Mutating a minibinder against a Haloferax Tat signal domain protein

The binder covered an exposed β-strand and a neighbouring loop on its target, a Tat (twin-arginine translocation) pathway signal sequence domain-containing protein from Haloferax. All structures were predicted, and each verdict on binding was computed from them rather than measured.

Target sequence: MDGLGRRRFLGALGGMAMLGGTAGCLGRGSILGSDETEPEWPSVPSPQNIPDDATTERTYVIGRRGVDNVFFGKPIGVVIANATASKVEAEILIERYGAYRWTPKLESRHELKPSSKIRFLLCDPAKYRIRLSTPDHEAEKQIPKSDFDCNDKVYSLVVTDDGIDQSSISTTMGCGPF

Starting minibinder, 76 residues: RPFRGPQFLRYENEGASERDRRPFDIPIDFPSDDDRPDRRTFRVPADDGRVIYEDGNYRVTVRRSGNSLFVRIERL

Here is the predicted structure of the unmutated complex.
Amino acid sequence: MDGLGRRRFLGALGGMAMLGGTAGCLGRGSILGSDETEPEWPSVPSPQNIPDDATTERTYVIGRRGVDNVFFGKPIGVVIANATASKVEAEILIERYGAYRWTPKLESRHELKPSSKIRFLLCDPAKYRIRLSTPDHEAEKQIPKSDFDCNDKVYSLVVTDDGIDQSSISTTMGCGPF
Amino acid sequence: RPFRGPQFLRYENEGASERDRRPFDIPIDFPSDDDRPDRRTFRVPADDGRVIYEDGNYRVTVRRSGNSLFVRIERL
């Protein structure tokens, strides 16, 4: 069989097109999502580096909390945005640390339109690592487990012409004295 | 939900430790009669420990510490 061309990547050529259409979520476009209430996004303004007119292309929910987890800490938001005037190819990897290793929780590839963003809601308290790669730049953000508390928090990674800017916003209220 | 007692926020720019300090542009959502918050963006210079906004209803005070800007929003 001739190398790559001969195998035709049989379903591969079609599969590649299919892969390009699904940001690594295994094609699980949920019809239920249209009937659900929106996931609980942190109640803070956007971090300062996100374009004011940015359009949310998609929101991912990572993890699921049982009812007995309500006091471990609020979910943390992560925003990845394109603040350039051009489409940007972005590869996103979100990993959770446990048992002395990093486990992938989401791996996706997106073509981010100008002034667009993708949101990720990290529901389970844990140590996370977010990696963002574009053709020109790479960035990594780690979120310690201790960041999951009673405060609302959002982290951002924003693609600019000069690199990937990272910022965050959180409330700083005490989690007592209730 | 109504804006009650003082609200405390922290804005942070990572990587800024390698870069000259720049003004923070901080968006703040004030309560409004509508379901939409009244968002206003404040430019905070490099100075520290400053009231940056006050009207008959609200006072916004900021304090810069390293890569973080701590913001206190209190209702008067």
């Amino acid at each position: 069989m001739d190398g790559l061309g001969r195998r035709r990547f049989l379903g591969a050529l079609g599969g590649m097109a299919m892969l390009g259409g699904t940001a690594g979520c295994l094609g699980r476009g949920s019809i239920l999502g249209s009937d659900e209430t929106e996931p609980e996004w942190p109640s803070v303004p956007s971090p300062q580096n996100i374009p004011d007119d940015a359009t949310t292309e998609r929101t991912y929910v990572i993890g699921r909390r049982g009812v007995d987890n309500v006091f471990f800490g609020k979910p943390i938001g992560v925003v990845i945005a394109n603040a350039t005037a051009s489409k940007v190819e972005a590869e996103i990897l979100i990993e959770r640390y446990g048992a002395y290793r990093w486990t992938p929780k989401l791996e996706s590839r997106h073509e981010l339109k100008p002034s667009s963003k993708i949101r990720f809601l990290l529901c389970d308290p844990a140590k996370y690592r977010i990696r963002l790669s574009t053709p020109d730049h790479e960035a990594e953000k780690q979120i310690p487990k201790s960041d999951f508390d009673c405060n609302d928090k959002v982290y951002s990674l924003v693609v600019t012409d000069d690199g990937i800017d990272q910022s965050s916003i959180s409330t700083t209220m005490g989690c007592g004295p209730f | 939900r109504p804006f009650r007692g003082p609200q405390f926020l922290r804005y942070e720019n990572e990587g800024a430790s390698e870069r000259d300090r720049r003004p923070f542009d901080i968006p703040i959502d004030f309560p409004s009669d509508d379901d939409r918050p009244d968002r206003r963006t404040f430019r905070v210079p490099a100075d520290d420990g400053r009231v940056i906004y006050e009207d008959g209803n609200y006072r916004v005070t900021v304090r810069r510490s390293g890569n973080s800007l701590f913001v206190r929003i209190e209702r008067l």

The binder's first strand paired with the target strand, with backbone hydrogen bonds from F8, R10, E12 and E14 to target T172, S170, S168 and Q166, respectively. Each mutant was made from the running best and compared with it.

1. E12L, N13T and E14H changed the first strand. Besides the pairing at E12 and E14, N13 had hydrogen-bonded to target Q48, and E14 had formed a salt bridge with target K141. The mutant ranked worse and was dropped. The model could not place it reliably, so lost polar contacts were only a possible cause.

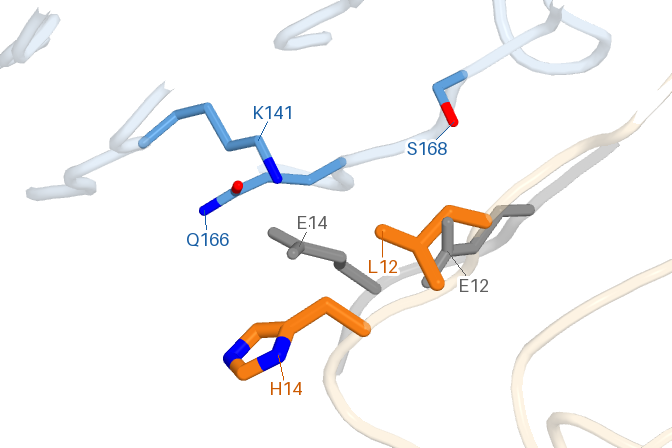
E14H and E12L overlaid on the earlier pose near target K141, Q166 and S168, with old side chains gray, new ones orange and target residues blue. Only one of the repeated predictions is pictured each time, with dashes for its possible hydrogen bonds; the text counts only contacts that most of the models share.

2. D25N removed a charge from the second strand, where D25 had made a backbone hydrogen bond to target Q48. The mutation was predicted to improve binding greatly and entered the running best. N25 kept that bond and added one to target N49, while binder P27 settled against target S46. The amide probably helped because it can donate a hydrogen bond, which a carboxylate cannot.

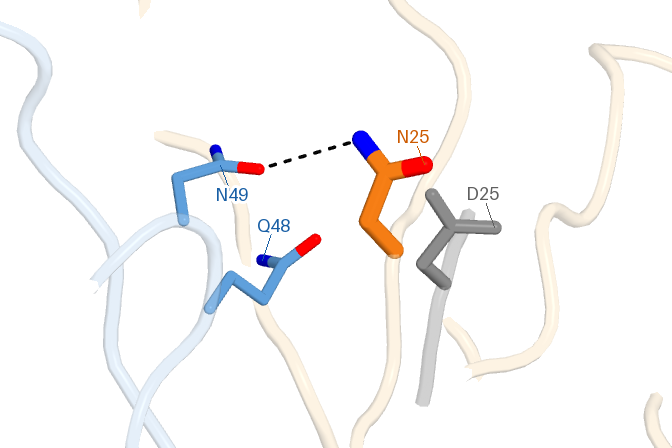
D25N beside target Q48 and N49.

3. Y11D, E14D, G15A and I73V came together. Y11 had rested against target Q48 and I169, and E14 had engaged target K141 and Q166; G15 and I73 had no lasting contacts. The mutant ranked far worse. No dependable pose emerged, though replacing an aromatic ring with a charge beside a hydrophobic residue was a plausible cost.

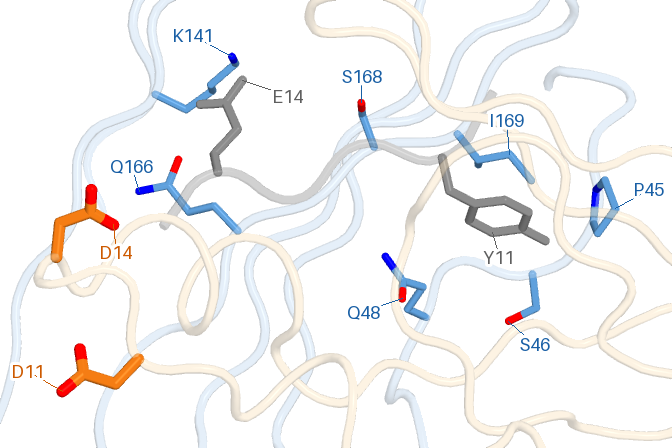
Y11D and E14D overlaid on the earlier pose near target Q48, I169, K141 and Q166.

4. R4S, F8P, P23V and N25D were combined. R4 had made no steady contact, F8 had paired with target T172, P23 had grazed target Q48, and N25 had bonded to target Q48 and N49. The modelled interface deteriorated. P8 kept a backbone bond to target T172 but lost the strand pairing, as suits a residue with no amide hydrogen, and D25 lost target N49. Either loss could have contributed.

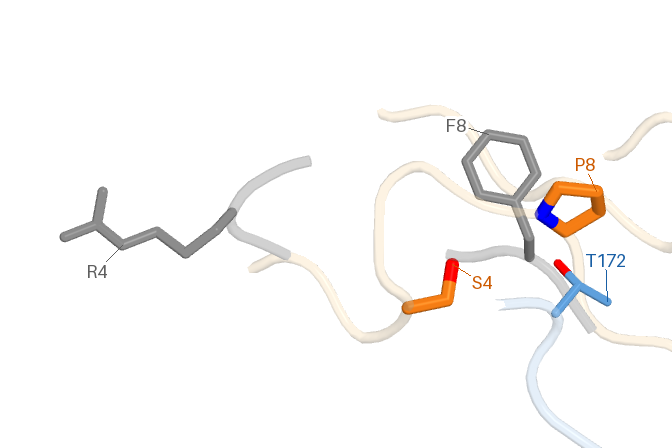
F8P and R4S with target T172.

5. Y11L, E12H, R22H and P27Y altered four contact positions. Y11 had touched target Q48 and I169, E12 had paired with target S168, R22 in the helix had formed a salt bridge with target D165, and P27 had met target S46. By the model, this mutant was far less likely to bind. Its placement was too uncertain to show which contacts had failed.

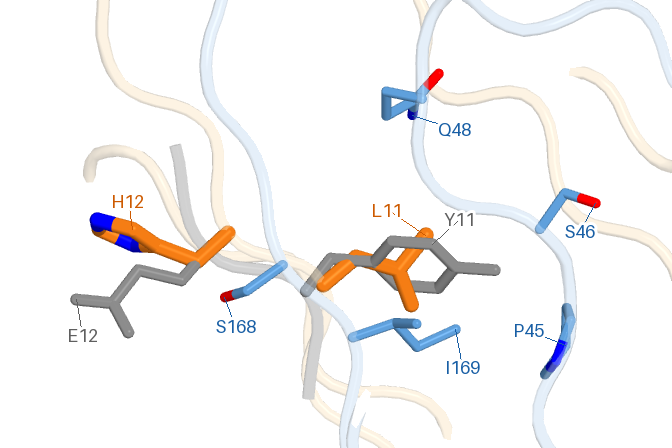
Y11L and E12H near target Q48, S168 and I169.

6. Y11L was joined by G15A and D20R. Of the old residues, only Y11 had steady contacts, with target Q48 and I169. The set was expected to reduce affinity. L11 still reached target I169 but not Q48. Binder N13 and A16 gained contacts, while the bonds from E14 to target K141 and N25 to target N49 disappeared. Leucine may have been too small to span the tyrosine's site.

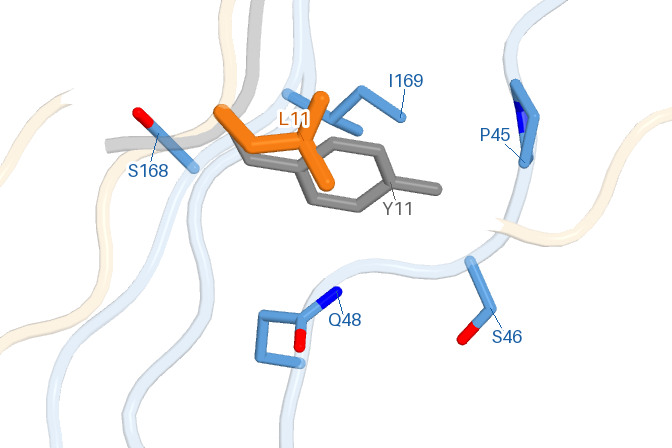
Y11L among target P45, S46, Q48 and I169.

7. E14R, N25D and P27Q replaced the side chains that had met target K141, N49 and S46, respectively. The mutant ranked worse. R14 kept its backbone pairing but put a positive charge near target K141, and D25 again lost target N49. These costs apparently outweighed a new hydrogen bond from Q27 to target D52.

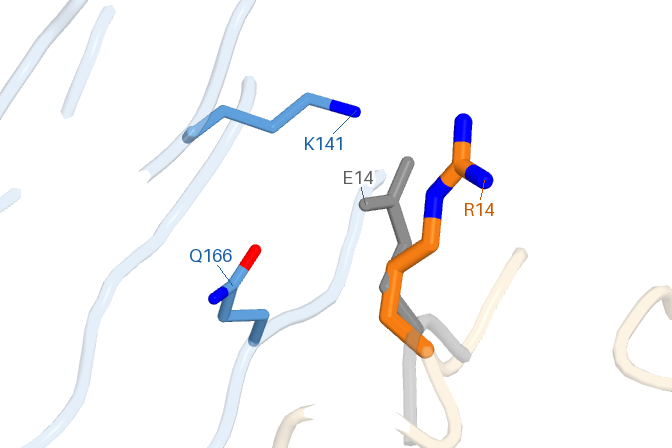
E14R beside target K141 and Q166.

8. L9P, R10H, E12D and E14Q rewrote much of the first strand. L9 had lain against target P45 and T171, and the others had paired with target S170, S168 and Q166. The mutations were predicted to impair binding severely, and no trustworthy complex resulted. Proline may have distorted the strand, although its effect was not isolated.

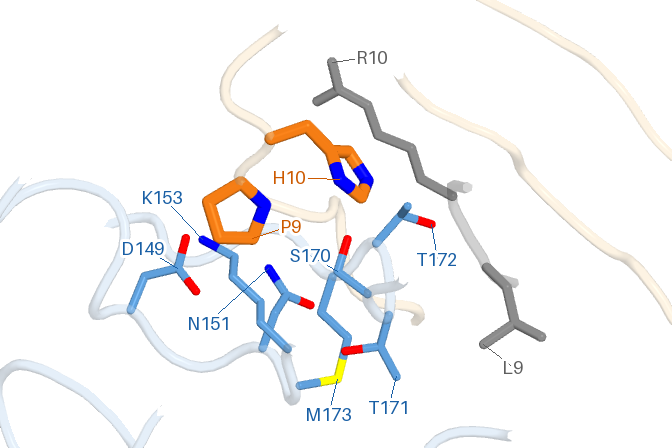
L9P and R10H overlaid on the earlier pose near target S170, T171 and T172.

9. L9N alone replaced the leucine lying against target P45 and T171. It ranked far worse, and the model found no convincing placement. Asparagine is close to leucine in size but polar, which suggested that this patch needed hydrophobic packing.

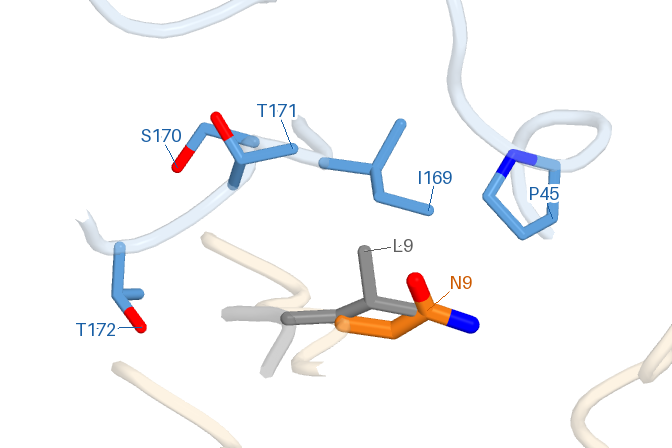
L9N overlaid on the earlier pose near target P45 and T171.

10. E14D, G15A, D20R and R50G were introduced together. E14 had contacted target K141 and Q166, while the other three had no regular partner on the target. The modelled interface improved, and all four were carried forward. The shorter D14 kept its pairing and packing with target Q166 but lost the salt bridge, and the others gained no steady contact. The contacts did not explain the gain.

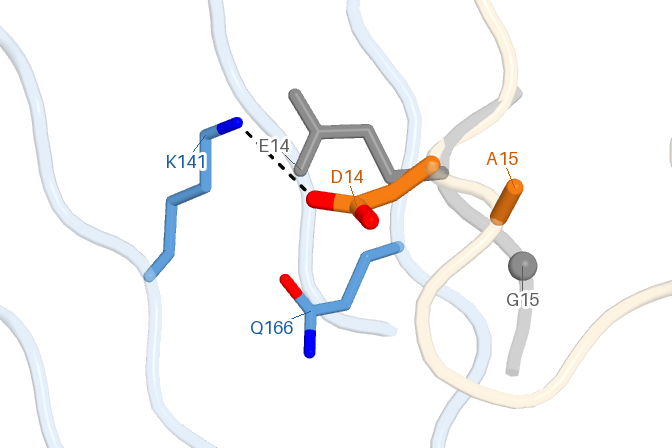
E14D and G15A with target K141 and Q166.

11. F8V, P23I and P45L changed three binder strands. F8 had paired with target T172, P23 had brushed target Q48, and binder P45 had no steady contact. The set was expected to enhance affinity and became the running best. In a shifted pose, V8 added packing and another backbone bond to target T172, A15 met target D165, and N13 moved its hydrogen bond from target Q48 to N49. N25 lost target N49, and P27 lost target S46. Valine and isoleucine favor strands and may have steadied the sheet, but no single mutation could be credited.

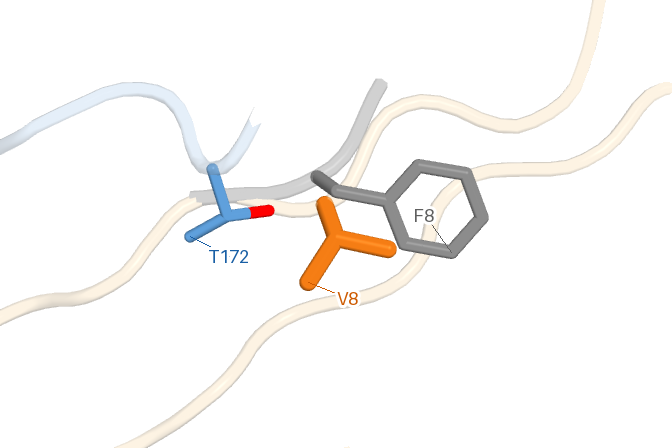
F8V beside target T172.

12. A16G removed a methyl group from the loop after the first strand, where A16 had touched target G163 and made a backbone hydrogen bond to target D165. The modelled interface deteriorated sharply. G16 kept neither contact, and A15 also left target D165; polar contacts regained elsewhere did not compensate. The methyl probably both supplied packing and restrained the loop.

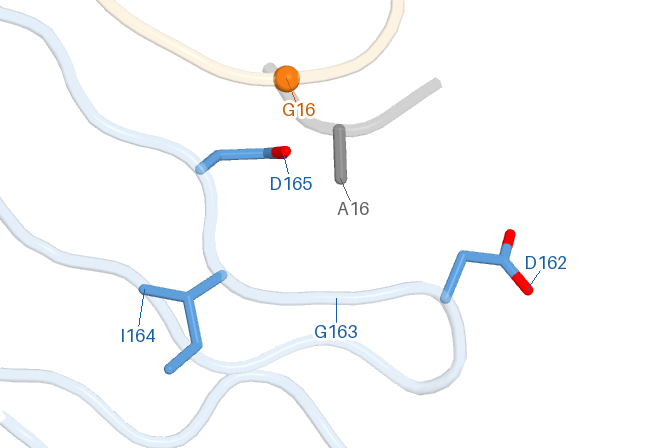
A16G near target G163 and D165.

13. E12N changed a first-strand residue that had both paired with target S168 and made a further hydrogen bond to it. Predicted binding was about the same, and the running best kept E12. N12 preserved both interactions, suggesting that the negative charge was dispensable.

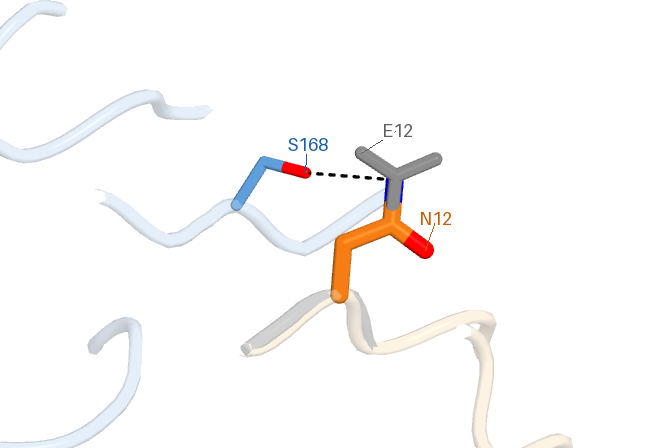
E12N beside target S168.

14. V8P came with the reversions D14E, A15G and R20D. V8, D14 and A15 had contacted target T172, Q166 and D165, respectively. In the running best, helix residue R20 had by now reached target N49 and T160, hydrogen-bonding to the latter, and formed salt bridges with target D162 and D165. The mutant ranked far worse. The pose moved, P8 lost the strand pairing, and G15 and D20 disengaged, although E14 regained target K141. Aspartate at position 20 was presumably a poor match for that acidic patch.

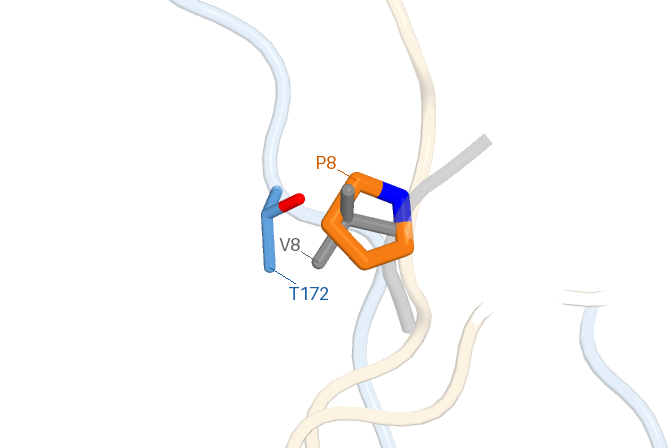
V8P beside target T172.

15. N13K replaced the first-strand asparagine that had leaned on target Q48 and bonded to target N49. The mutation was predicted to impair binding. K13 kept the packing but lost the hydrogen bond, and as the pose shifted, A15 and A16 lost their contacts with target D165 and G163. A short amide seemed to fit here better than a long, charged chain.

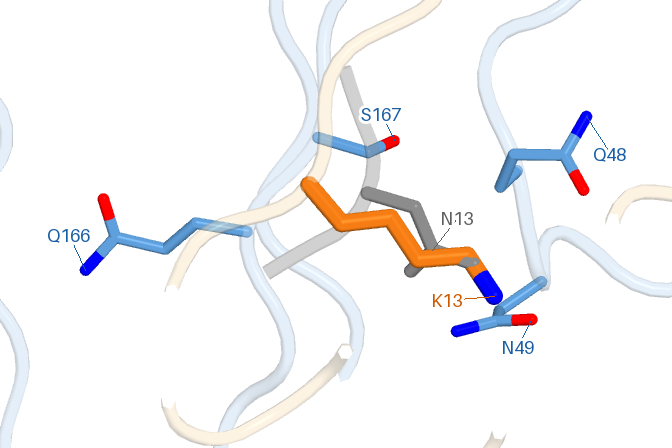
N13K among target Q48, N49, Q166 and S167.

16. V8N, R20Y, I26N and F70H were combined. V8 had held target T172, R20 had bridged target D162 and D165, I26 had skimmed target Q48, and F70 had no steady contact. The model rated binding far less likely and gave no reliable pose. Removing the arginine's charge may have mattered, and polar replacements for I26 and F70 may have unsettled the fold.

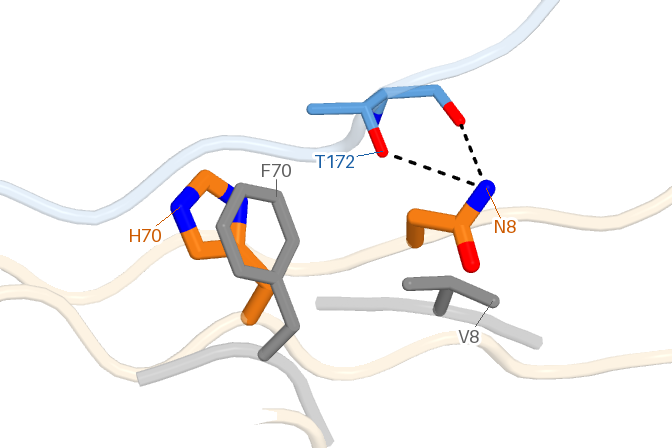
V8N and F70H with target T172.

17. V8H, Y11E, A16F and R20N spanned the interface. V8 had contacted target T172, Y11 target Q48 and I169, A16 target G163 and D165, and R20 the target's acidic patch. A large reduction in affinity was expected. With the pose uncertain and several packing and charge interactions altered at once, no single cause could be assigned.

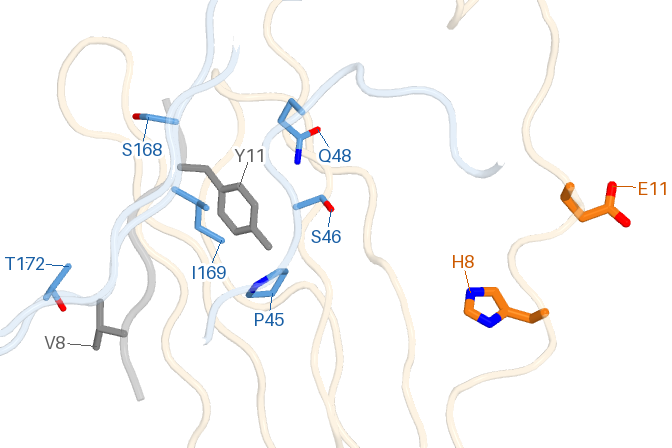
Y11E and V8H overlaid on the earlier pose near target Q48, I169 and T172.

18. Y11L was combined with S32A and S65E. Y11 had covered target Q48 and I169, and neither serine had a steady contact. The mutant ranked far worse. L11 retained only target I169, the pose shifted, and N13 lost target Q48 and N49, although binder S17 and R21 reached target D165. As in mutant 6, losing the ring was the likeliest cause, though it was never tested alone.

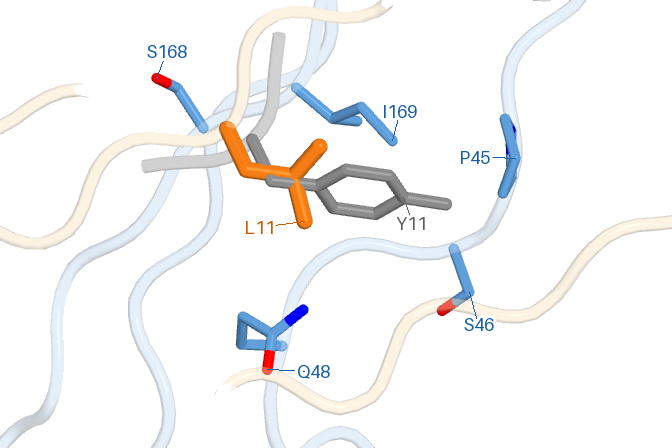
Y11L near target P45, Q48, S168 and I169.

The overall best was mutant 11, which ranked far better than the start and had a confidently predicted interface. It carried F8V, E14D, G15A, D20R, P23I, D25N, P45L and R50G.

Final sequence: RPFRGPQVLRYENDAASERRRRIFNIPIDFPSDDDRPDRRTFRVLADDGGVIYEDGNYRVTVRRSGNSLFVRIERL

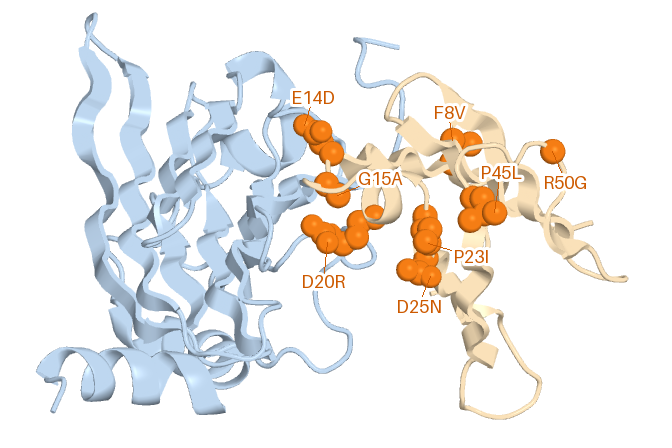
The final complex, with the target pale blue, the binder pale orange and side chains that differ from the start as orange spheres.

The predictions favored an unbroken binder strand from position 8 to 14, paired with target T172 through Q166. Along it, they preferred a strand-forming residue such as valine at 8, hydrophobic leucine at 9 against target P45 and T171, tyrosine at 11 across target Q48 and I169, and asparagine at 13 for target N49. Position 12 accepted glutamate or asparagine, and position 14 did not need its salt bridge to target K141.

Beyond the strand, they favored alanine at 16 against target G163, asparagine over aspartate at 25 beside target Q48, and arginine at 20 facing target D162 and D165. Single mutations supported the preferences at 9, 13, 16 and 25, while those at 8, 11 and 20 were inferred from combinations. The model disfavored a polar residue at 9, lysine at 13 and glycine at 16, along with mutants that put proline in the pairing strand, removed the ring at 11 or placed arginine at 14 beside target K141.